The target is the LexA repressor DNA-binding domain-containing protein from Pseudomonas.

Target sequence: MNPSPSHNKQAETLAAIRDFIAENGYSPSVAELAARFKINENAVQGRLLTLLRNGKIARTPGISRSIRITDP

Starting design, an 85-residue minibinder: MSKDEVDNLIDDISAEIFAKASKNGGKISAEEAIEIIEKIMEKYVKDKSLAEAVLSKMAEAIENMTGPYEIADIVFDYVTAYLVN

Predicted structure:
Amino acid sequence: MNPSPSHNKQAETLAAIRDFIAENGYSPSVAELAARFKINENAVQGRLLTLLRNGKIARTPGISRSIRITDP
Amino acid sequence: MSKDEVDNLIDDISAEIFAKASKNGGKISAEEAIEIIEKIMEKYVKDKSLAEAVLSKMAEAIENMTGPYEIADIVFDYVTAYLVN
Repeated sequence: MNPSPSHNKQAETLAAIRDFIAENGYSPSVAELAARFKINENAVQGRLLTLLRNGKIARTPGISRSIRITDP
Repeated sequence: MSKDEVDNLIDDISAEIFAKASKNGGKISAEEAIEIIEKIMEKYVKDKSLAEAVLSKMAEAIENMTGPYEIADIVFDYVTAYLVN
């Protein structure tokens, strides 16, 4: 049984970011997220844009490891 | 379509737009972008009349754009506005 939120690319990516920060104390890089999901970096950038537009994260353009969770 | 399905559609479109732009010096033409959008919407959107209408609106909105991020923002806005149930 695959509930909709657990198979949503957005939800999976947000959880991976949250878990990475909890484990390491800093933001994951785009490359690390790409490796985790076995997808290319352009696909990660797409997911991050959607998370950003949905108000789930913030990031600083041009700065690696700048992702922050803003989802209340 | 559910919000989850719409977000997945947007993610797939954005991924291909960004990939195309990275091979073209950071730019993508409106024609190239519309080809990508049409291809991916065909996989996700069952109502073909609706898909055509939304595609036409996006084509008008991006007509003079070459920036992949600004085009992806337009895709987000239109797909969210017209395809989320």

Everything told here is computed, structures and outcomes alike: a structure prediction model's own judgement of each interface decides how a design fares, and no assay has measured any of it.

## Positions 22 and 72

What happens when the starting design takes p.Ser22Val + p.Ala72His, one substitution on helix 1 and the other on helix 4?

The modelled interface deteriorates plainly, and the starting design remains the working design. In it, the binder's Ser22 only grazes the target's Asn42, while its Ala72 sits snugly against the target's Leu49. With both changes in place, the model no longer settles on a trustworthy placement, so no new contacts can be read. Histidine is bulkier and more polar than alanine, which may suit the spot beside Leu49 poorly, but the pair can't be separated.

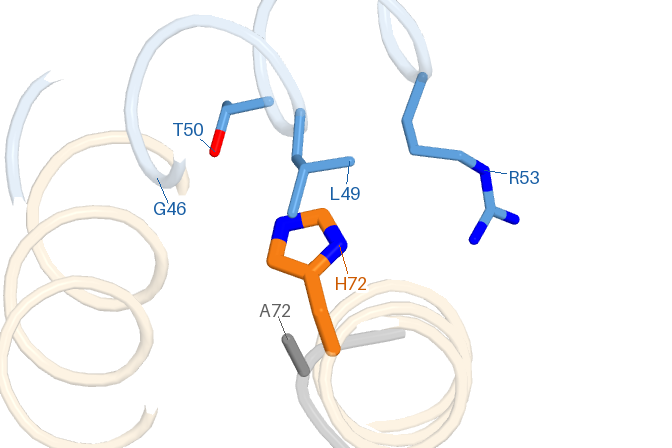
Close-up of p.Ala72His, with the old side chain in gray, the new one in orange and the target's Gly46, Leu49, Thr50 and Arg53 in blue. Here and below, any dashes link polar atoms that lie close in one sampled model; the description keeps to bonds found in a majority of the models.

## Positions 12 and 15

How does the working design respond to p.Asp12Asn + p.Ala15Val, both on helix 1?

Predicted affinity decreases sharply, and neither substitution is kept. Before the change, the binder's Asp12 forms a salt bridge with the target's Lys9, and its Ala15 rests against the target's Ala43. Afterwards the predicted placement is too uncertain to interpret. Asparagine carries no charge, so it cannot keep the salt bridge; that probably contributes, though the larger valine may matter too.

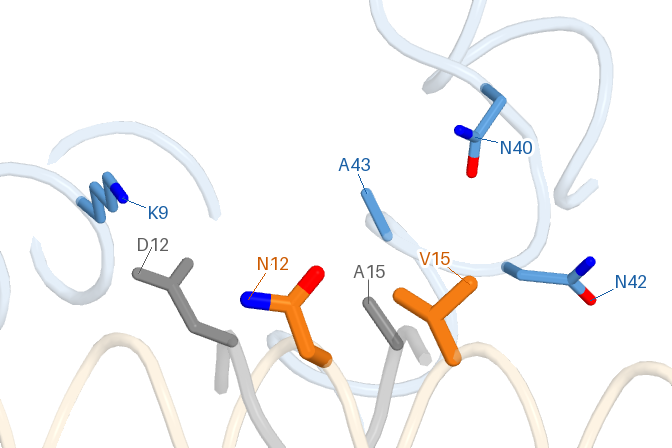
Close-up of p.Ala15Val and p.Asp12Asn with the target's Lys9, Asn40, Asn42 and Ala43.

## Positions 10 and 76

What do p.Ile10Val on helix 1 and p.Phe76Leu on helix 4 do together?

The modelled interface deteriorates severely, so the working design stands. The binder's Ile10 has only a light touch on the target's Thr50, whereas its Phe76 lies against the target's Arg53 and Asn54. The new design yields no dependable arrangement of the two chains. Leucine lacks phenylalanine's aromatic ring, and losing that surface may be costly, but this design alone cannot say which substitution does the damage.

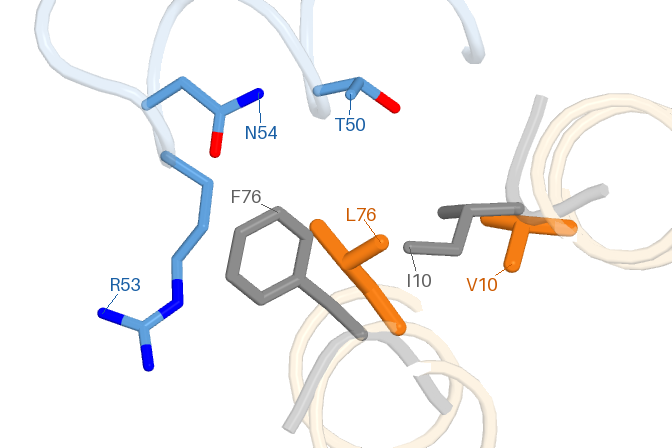
Close-up of p.Phe76Leu and p.Ile10Val with the target's Thr50, Arg53 and Asn54.

## Position 69

Does it matter if the tyrosine at position 69 of helix 4 becomes isoleucine, p.Tyr69Ile?

Predicted affinity is essentially unchanged, and the substitution is not carried forward. The binder's Tyr69 brushes the target's Gln45 and Leu49; Ile69 keeps just the light contact with Leu49. Elsewhere, the binder's Asp7 no longer packs against the target's Thr50, nor its Asn8 against Lys9. A side chain with so slight a role to begin with perhaps has little to lose.

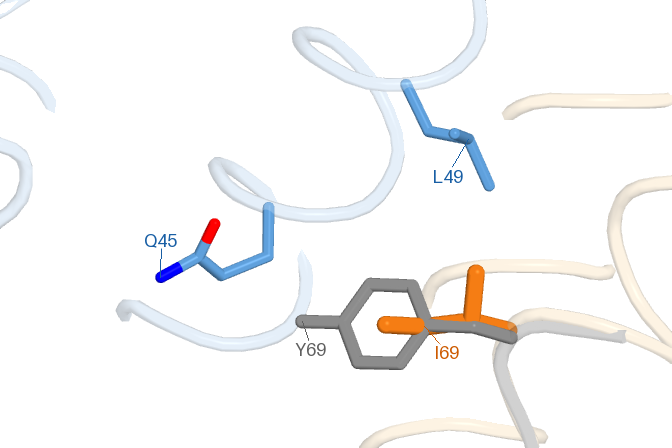
Close-up of p.Tyr69Ile with the target's Gln45 and Leu49.

## Positions 12 and 19

What if helix 1 receives p.Asp12Ser + p.Ala19Lys?

The result is a large deterioration of the modelled interface, and both changes are dropped. The working design has the binder's Asp12 in a salt bridge with the target's Lys9 and its Ala19 packed on the target's Asn42. Once altered, the complex has no reliable predicted pose. Serine, like asparagine before it, has no charge to offer Lys9, a likely part of the trouble. The long, charged lysine at position 19 is an equally open suspect.

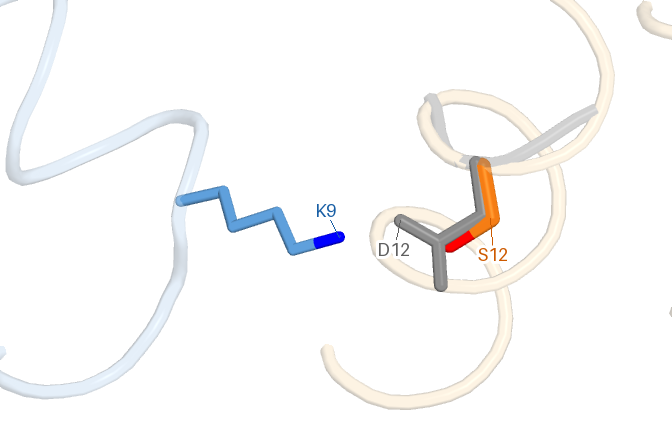
Close-up of p.Asp12Ser, the variant laid onto the earlier design's pose, with the target's Lys9.

## Position 7

Can a greasy side chain stand in for the acid at position 7 of helix 1, as in p.Asp7Leu?

Predicted affinity falls by a large margin, and Asp7 stays. That residue hydrogen-bonds to the target's Asn54 and packs against the target's Gln10 and Thr50. With leucine there, the model gives no placement firm enough to describe. Since this substitution comes alone, the loss belongs to it: a nonpolar side chain cannot replace the hydrogen bond among these polar neighbors, which is the likeliest reason.

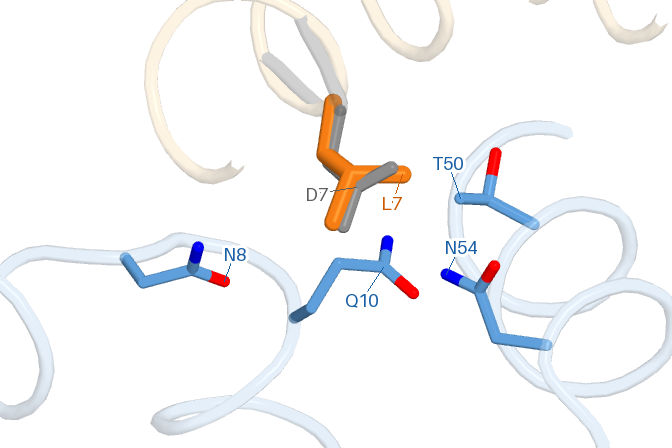
Close-up of p.Asp7Leu, the variant laid onto the earlier design's pose, with the target's Asn8, Gln10, Thr50 and Asn54.

## Position 76, with histidine

What becomes of the interface when p.Phe76His is the only change?

It deteriorates greatly in the model, leaving the working design as it was. The binder's Phe76, on helix 4, covers parts of the target's Arg53 and Asn54, and no confident contacts replace that packing. Histidine is aromatic too, but smaller and more polar, so it probably offers less of the broad nonpolar surface that phenylalanine provides.

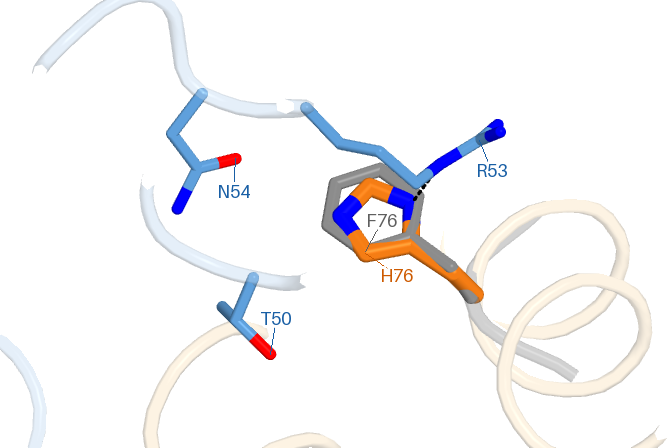
Close-up of p.Phe76His with the target's Thr50, Arg53 and Asn54.

## Position 76, with aspartate

The target's Arg53 is positively charged, so how does an acid fare beside it in p.Phe76Asp?

Again predicted affinity decreases heavily, and Phe76 is retained. In the working design this side chain packs on the target's Arg53 and Asn54; with aspartate, the predicted complex loses its definition. The opposite charge evidently doesn't make up for the change in the model. The inference is that bulk and aromatic surface count for more here than an added charge.

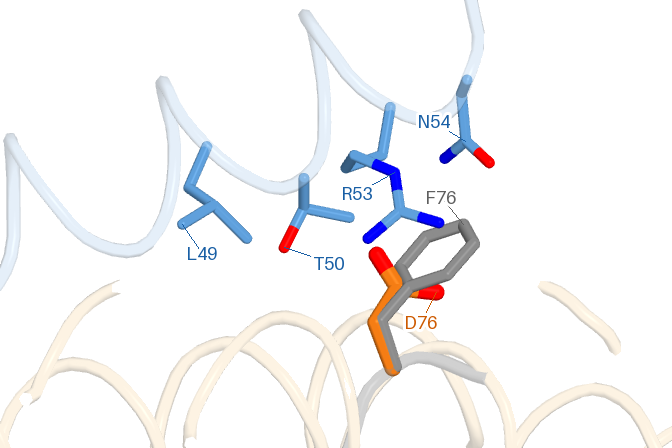
Close-up of p.Phe76Asp, the variant laid onto the earlier design's pose, with the target's Leu49, Thr50, Arg53 and Asn54.

## Positions 4 and 5

What do p.Asp4Glu + p.Glu5Tyr bring to the start of helix 1?

The modelled interface improves clearly, and both substitutions enter the working design. The binder's Asp4 hydrogen-bonds to the target's Asn8 and packs on it; Glu4 keeps the packing, but not the hydrogen bond. Glu5 has no steady partner, while Tyr5 lightly touches the target's Pro5. Tyrosine's aromatic ring may favor that proline, though the contact is faint and the gain belongs to the pair.

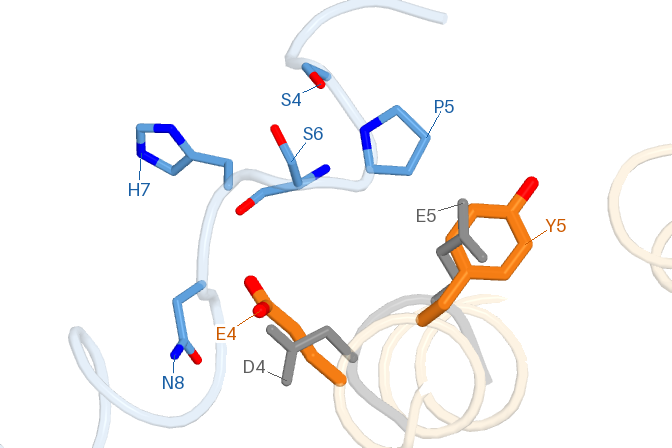
Close-up of p.Asp4Glu and p.Glu5Tyr with the target's Ser4, Pro5, Ser6, His7 and Asn8.

## Positions 11 and 18

How does the updated design take two threonines on helix 1, p.Asp11Thr + p.Phe18Thr?

Badly: predicted affinity drops a long way, and neither threonine is kept. The binder's Asp11 hydrogen-bonds to the target's Gln10 and Thr50 and packs on Arg47, while its Phe18 spreads over the target's Asn42, Gln45 and Gly46. The changed design has no settled pose. Threonine is much smaller than phenylalanine, so lost coverage at position 18 is a reasonable suspicion, not an isolated cause.

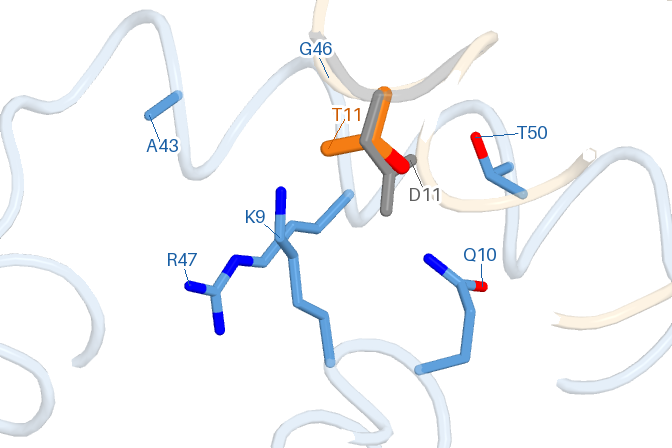
Close-up of p.Asp11Thr, the variant laid onto the earlier design's pose, with the target's Lys9, Gln10, Ala43, Gly46, Arg47 and Thr50.

## Positions 4 and 69

What follows if position 4 goes back to aspartate while position 69 changes as well, p.Glu4Asp + p.Tyr69Ile?

The modelled interface deteriorates strongly, so Glu4 and Tyr69 remain. Yet the binder's Asp4 regains its hydrogen bond to the target's Asn8 and still packs there. Ile69 merely gives up a faint touch on the target's Gln45. These contacts do not explain so large a loss, especially as p.Tyr69Ile made almost no difference in the starting design.

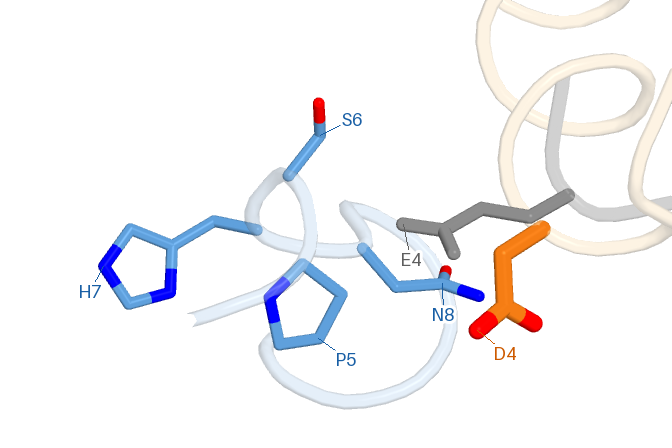
Close-up of p.Glu4Asp with the target's Pro5, Ser6, His7 and Asn8.

## Positions 4 and 18

Two aromatic side chains come next on helix 1: what is the effect of p.Glu4Phe + p.Phe18Tyr?

Predicted affinity decreases substantially, and the working design is unchanged. There, the binder's Glu4 packs on the target's Asn8, and its Phe18 on Asn42, Gln45 and Gly46. The new combination leaves the binder without a confident position. Tyrosine is close to phenylalanine in shape but adds a polar hydroxyl, while Phe4 puts a nonpolar ring beside a polar asparagine. Either could be at fault.

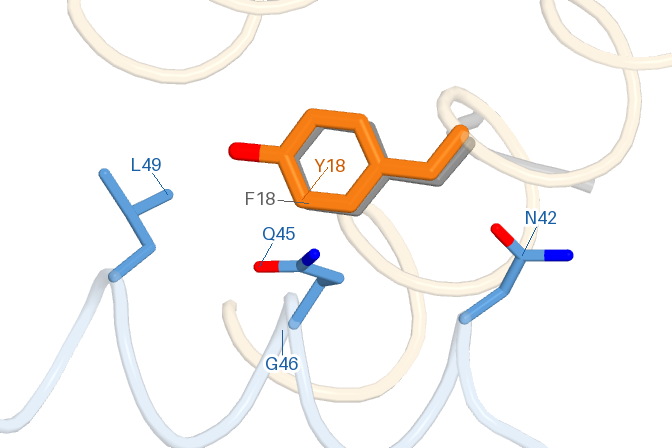
Close-up of p.Phe18Tyr with the target's Asn42, Gln45, Gly46 and Leu49.

## Position 22

What does an acid do at position 22 of helix 1, in p.Ser22Asp?

The modelled interface improves plainly, and Asp22 joins the working design. The binder's Ser22 has little more than a passing contact with the target's Asn42; Asp22 hydrogen-bonds to it. The substitution stands alone, so the gain is its own. A polar side chain with more reach than serine plausibly turns a loose contact into a defined one.

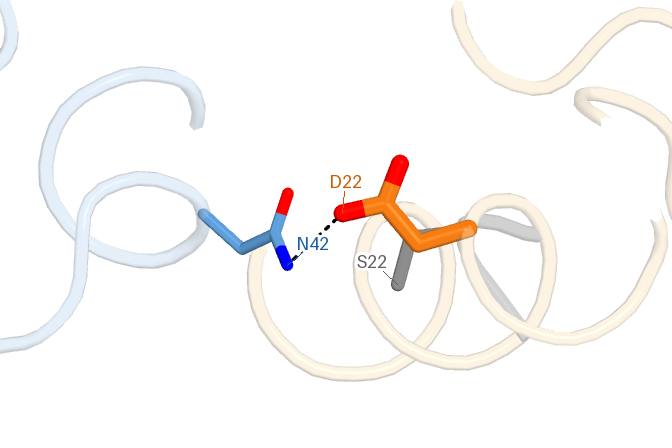
Close-up of p.Ser22Asp with the target's Asn42.

## Position 73

What happens on helix 4 when an acid facing an arginine loses its charge, p.Asp73Asn?

Predicted affinity increases, a plain gain, and Asn73 is carried forward. The binder's Asp73 forms a salt bridge with the target's Arg53, and its backbone also hydrogen-bonds to that residue. Asn73 keeps the backbone bond and exchanges the salt bridge for a hydrogen bond. The contacts alone don't show why this is better. The binder's Asp77 still forms a salt bridge with Arg53, so a second negative charge may simply be dispensable.

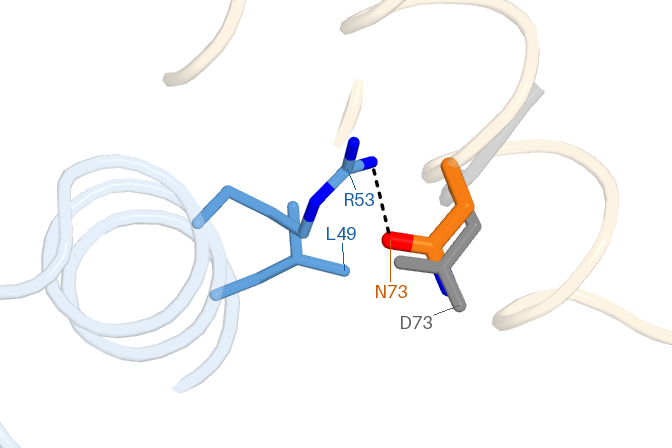
Close-up of p.Asp73Asn with the target's Leu49 and Arg53.

## Positions 10 and 11

How do two smaller side chains on helix 1 perform, p.Ile10Val + p.Asp11Ser?

The modelled interface improves again, clearly, and the working design takes both. The binder's Val10 lightly touches the target's Leu49 as well as Thr50, where Ile10 reached only Thr50. Ser11 preserves everything Asp11 did: hydrogen bonds to the target's Gln10 and Thr50, and packing on Arg47. It seems a small polar group is enough at position 11, without a charge. How the gain divides between the two is unknown.

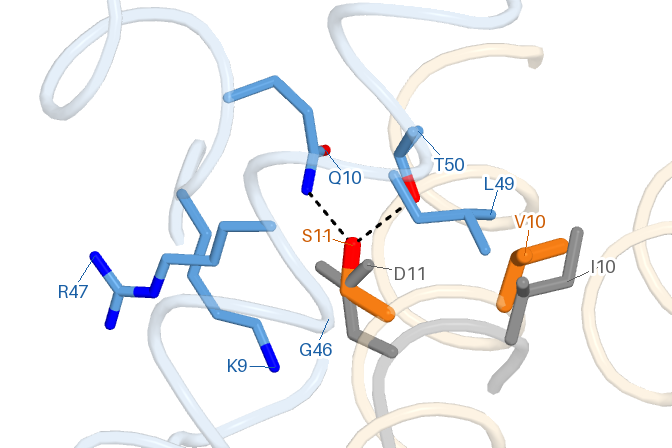
Close-up of p.Asp11Ser and p.Ile10Val with the target's Lys9, Gln10, Gly46, Arg47, Leu49 and Thr50.

## Position 19

Is there room for a slightly larger, more polar residue at position 19 of helix 1, p.Ala19Thr?

Predicted affinity holds about level, so alanine stays by default. The binder's Ala19 packs on the target's Asn42, and Thr19 makes only a weak contact with the same residue. The modest difference in size perhaps explains why the model tolerates the exchange.

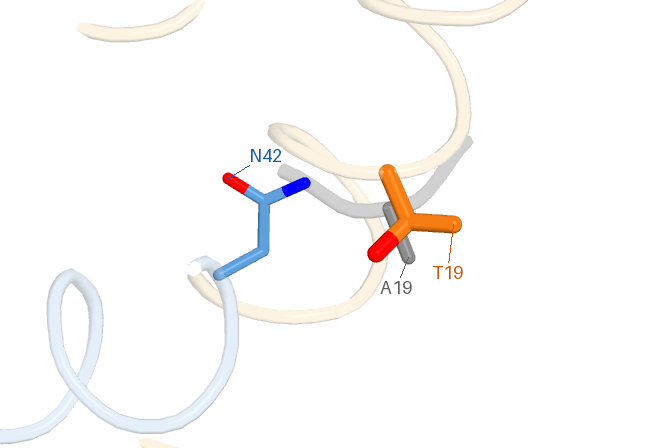
Close-up of p.Ala19Thr with the target's Asn42.

## Positions 10 and 19

And if helix 1 carries p.Val10His + p.Ala19Leu?

The modelled interface deteriorates drastically, and both substitutions are rejected. In the working design, the binder's Val10 lightly meets the target's Leu49 and Thr50, and its Ala19 packs on Asn42. No credible pose survives the double change. Both newcomers are larger than the residues they replace, so crowding is a fair guess, but the blame can't be assigned to either.

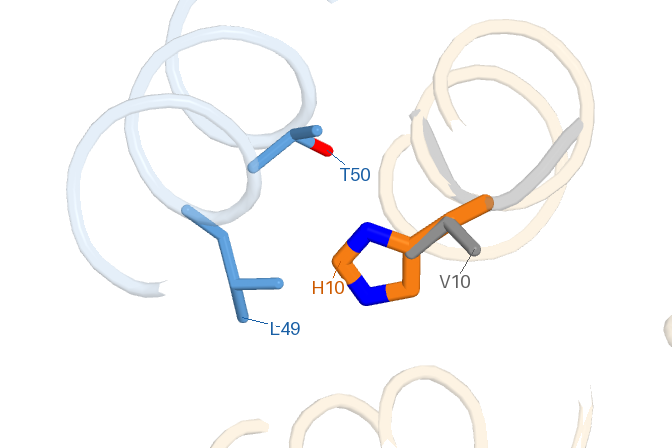
Close-up of p.Val10His, the variant laid onto the earlier design's pose, with the target's Leu49 and Thr50.

## Positions 22 and 76

What do p.Asp22Arg on helix 1 and p.Phe76His on helix 4 do in the improved design?

Predicted affinity decreases greatly, and neither is adopted. This time the contacts can be read. Arg22 loses the hydrogen bond to the target's Asn42 and just skims it. His76 packs on the target's Leu49 and Arg53 and hydrogen-bonds to Thr50, but no longer covers Asn54. The binder's Ser11 shifts as well, giving up its contacts with Gln10 and Thr50 and its packing on Arg47 for a hydrogen bond to Arg47's backbone. One new bond at position 76 apparently doesn't offset these losses.

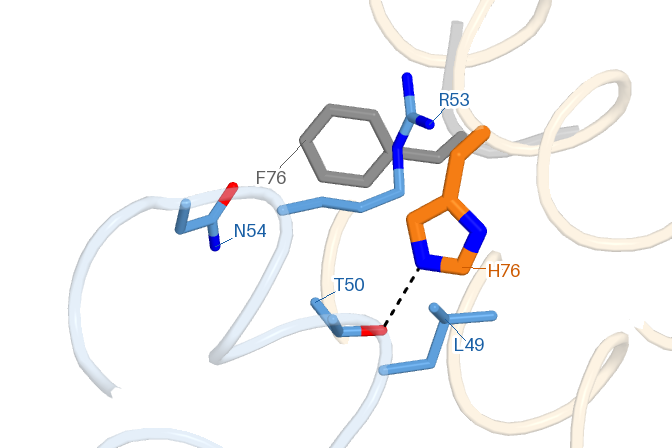
Close-up of p.Phe76His with the target's Leu49, Thr50, Arg53 and Asn54.

## The resulting design

Which design comes out best overall?

It is the working design carrying p.Asp4Glu + p.Glu5Tyr + p.Ile10Val + p.Asp11Ser + p.Ser22Asp + p.Asp73Asn. Its modelled interface is far better than that of the starting design, and its predicted pose is confident.

Final design: MSKEYVDNLVSDISAEIFAKADKNGGKISAEEAIEIIEKIMEKYVKDKSLAEAVLSKMAEAIENMTGPYEIANIVFDYVTAYLVN

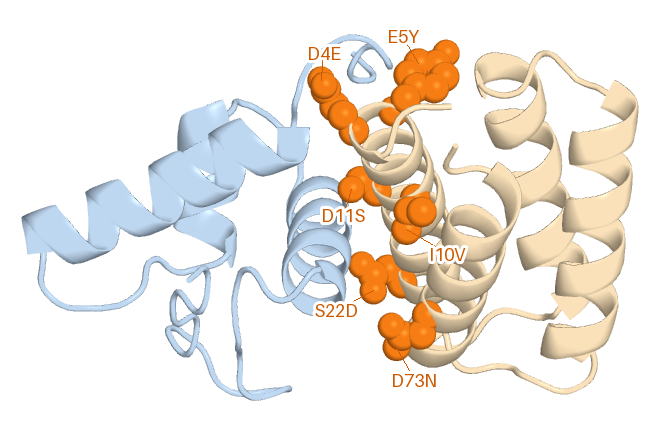
The whole final complex, with the target in pale blue, the binder in pale orange and the side chains that differ from the start as orange spheres.

## What this target wants from a binder

Which binder positions carry the interface, and what does each need?

Helix 1 supplies most of the contacts and helix 4 the rest. The predictions most firmly favor phenylalanine at position 76, against the target's Arg53 and Asn54: histidine and aspartate each fail there alone. Position 7 wants its aspartate, near the target's Gln10, Thr50 and Asn54, and leucine is to be avoided.

Two single substitutions point to useful polar chemistry. Aspartate at position 22 gains a hydrogen bond to the target's Asn42, and asparagine at position 73 serves better than aspartate beside Arg53.

Other lessons are less certain, because the substitutions came in pairs. Position 12 probably needs a negative charge for the target's Lys9, and position 18 an unmodified phenylalanine over Asn42, Gln45 and Gly46. Small residues look safest at positions 15, 19 and 72; at 19, threonine is tolerated, while lysine and leucine appear only in failing pairs. Serine suits position 11 and valine position 10, at least together. Glutamate at 4 and tyrosine at 5 likewise succeed as a pair.

What about the positions never varied? Lys3, Asn8 and Asp77 contact the target in the final model, through Asn54, the His7–Lys9 stretch and Arg53 respectively, so keeping them is the cautious choice, though untested.

What should be avoided, then? The predictions speak against shrinking or adding polarity to the large aromatic at 76, and against burying a greasy side chain where position 7 meets polar residues. They also advise caution about removing the charge at 12, or adding bulk where a small residue already fits.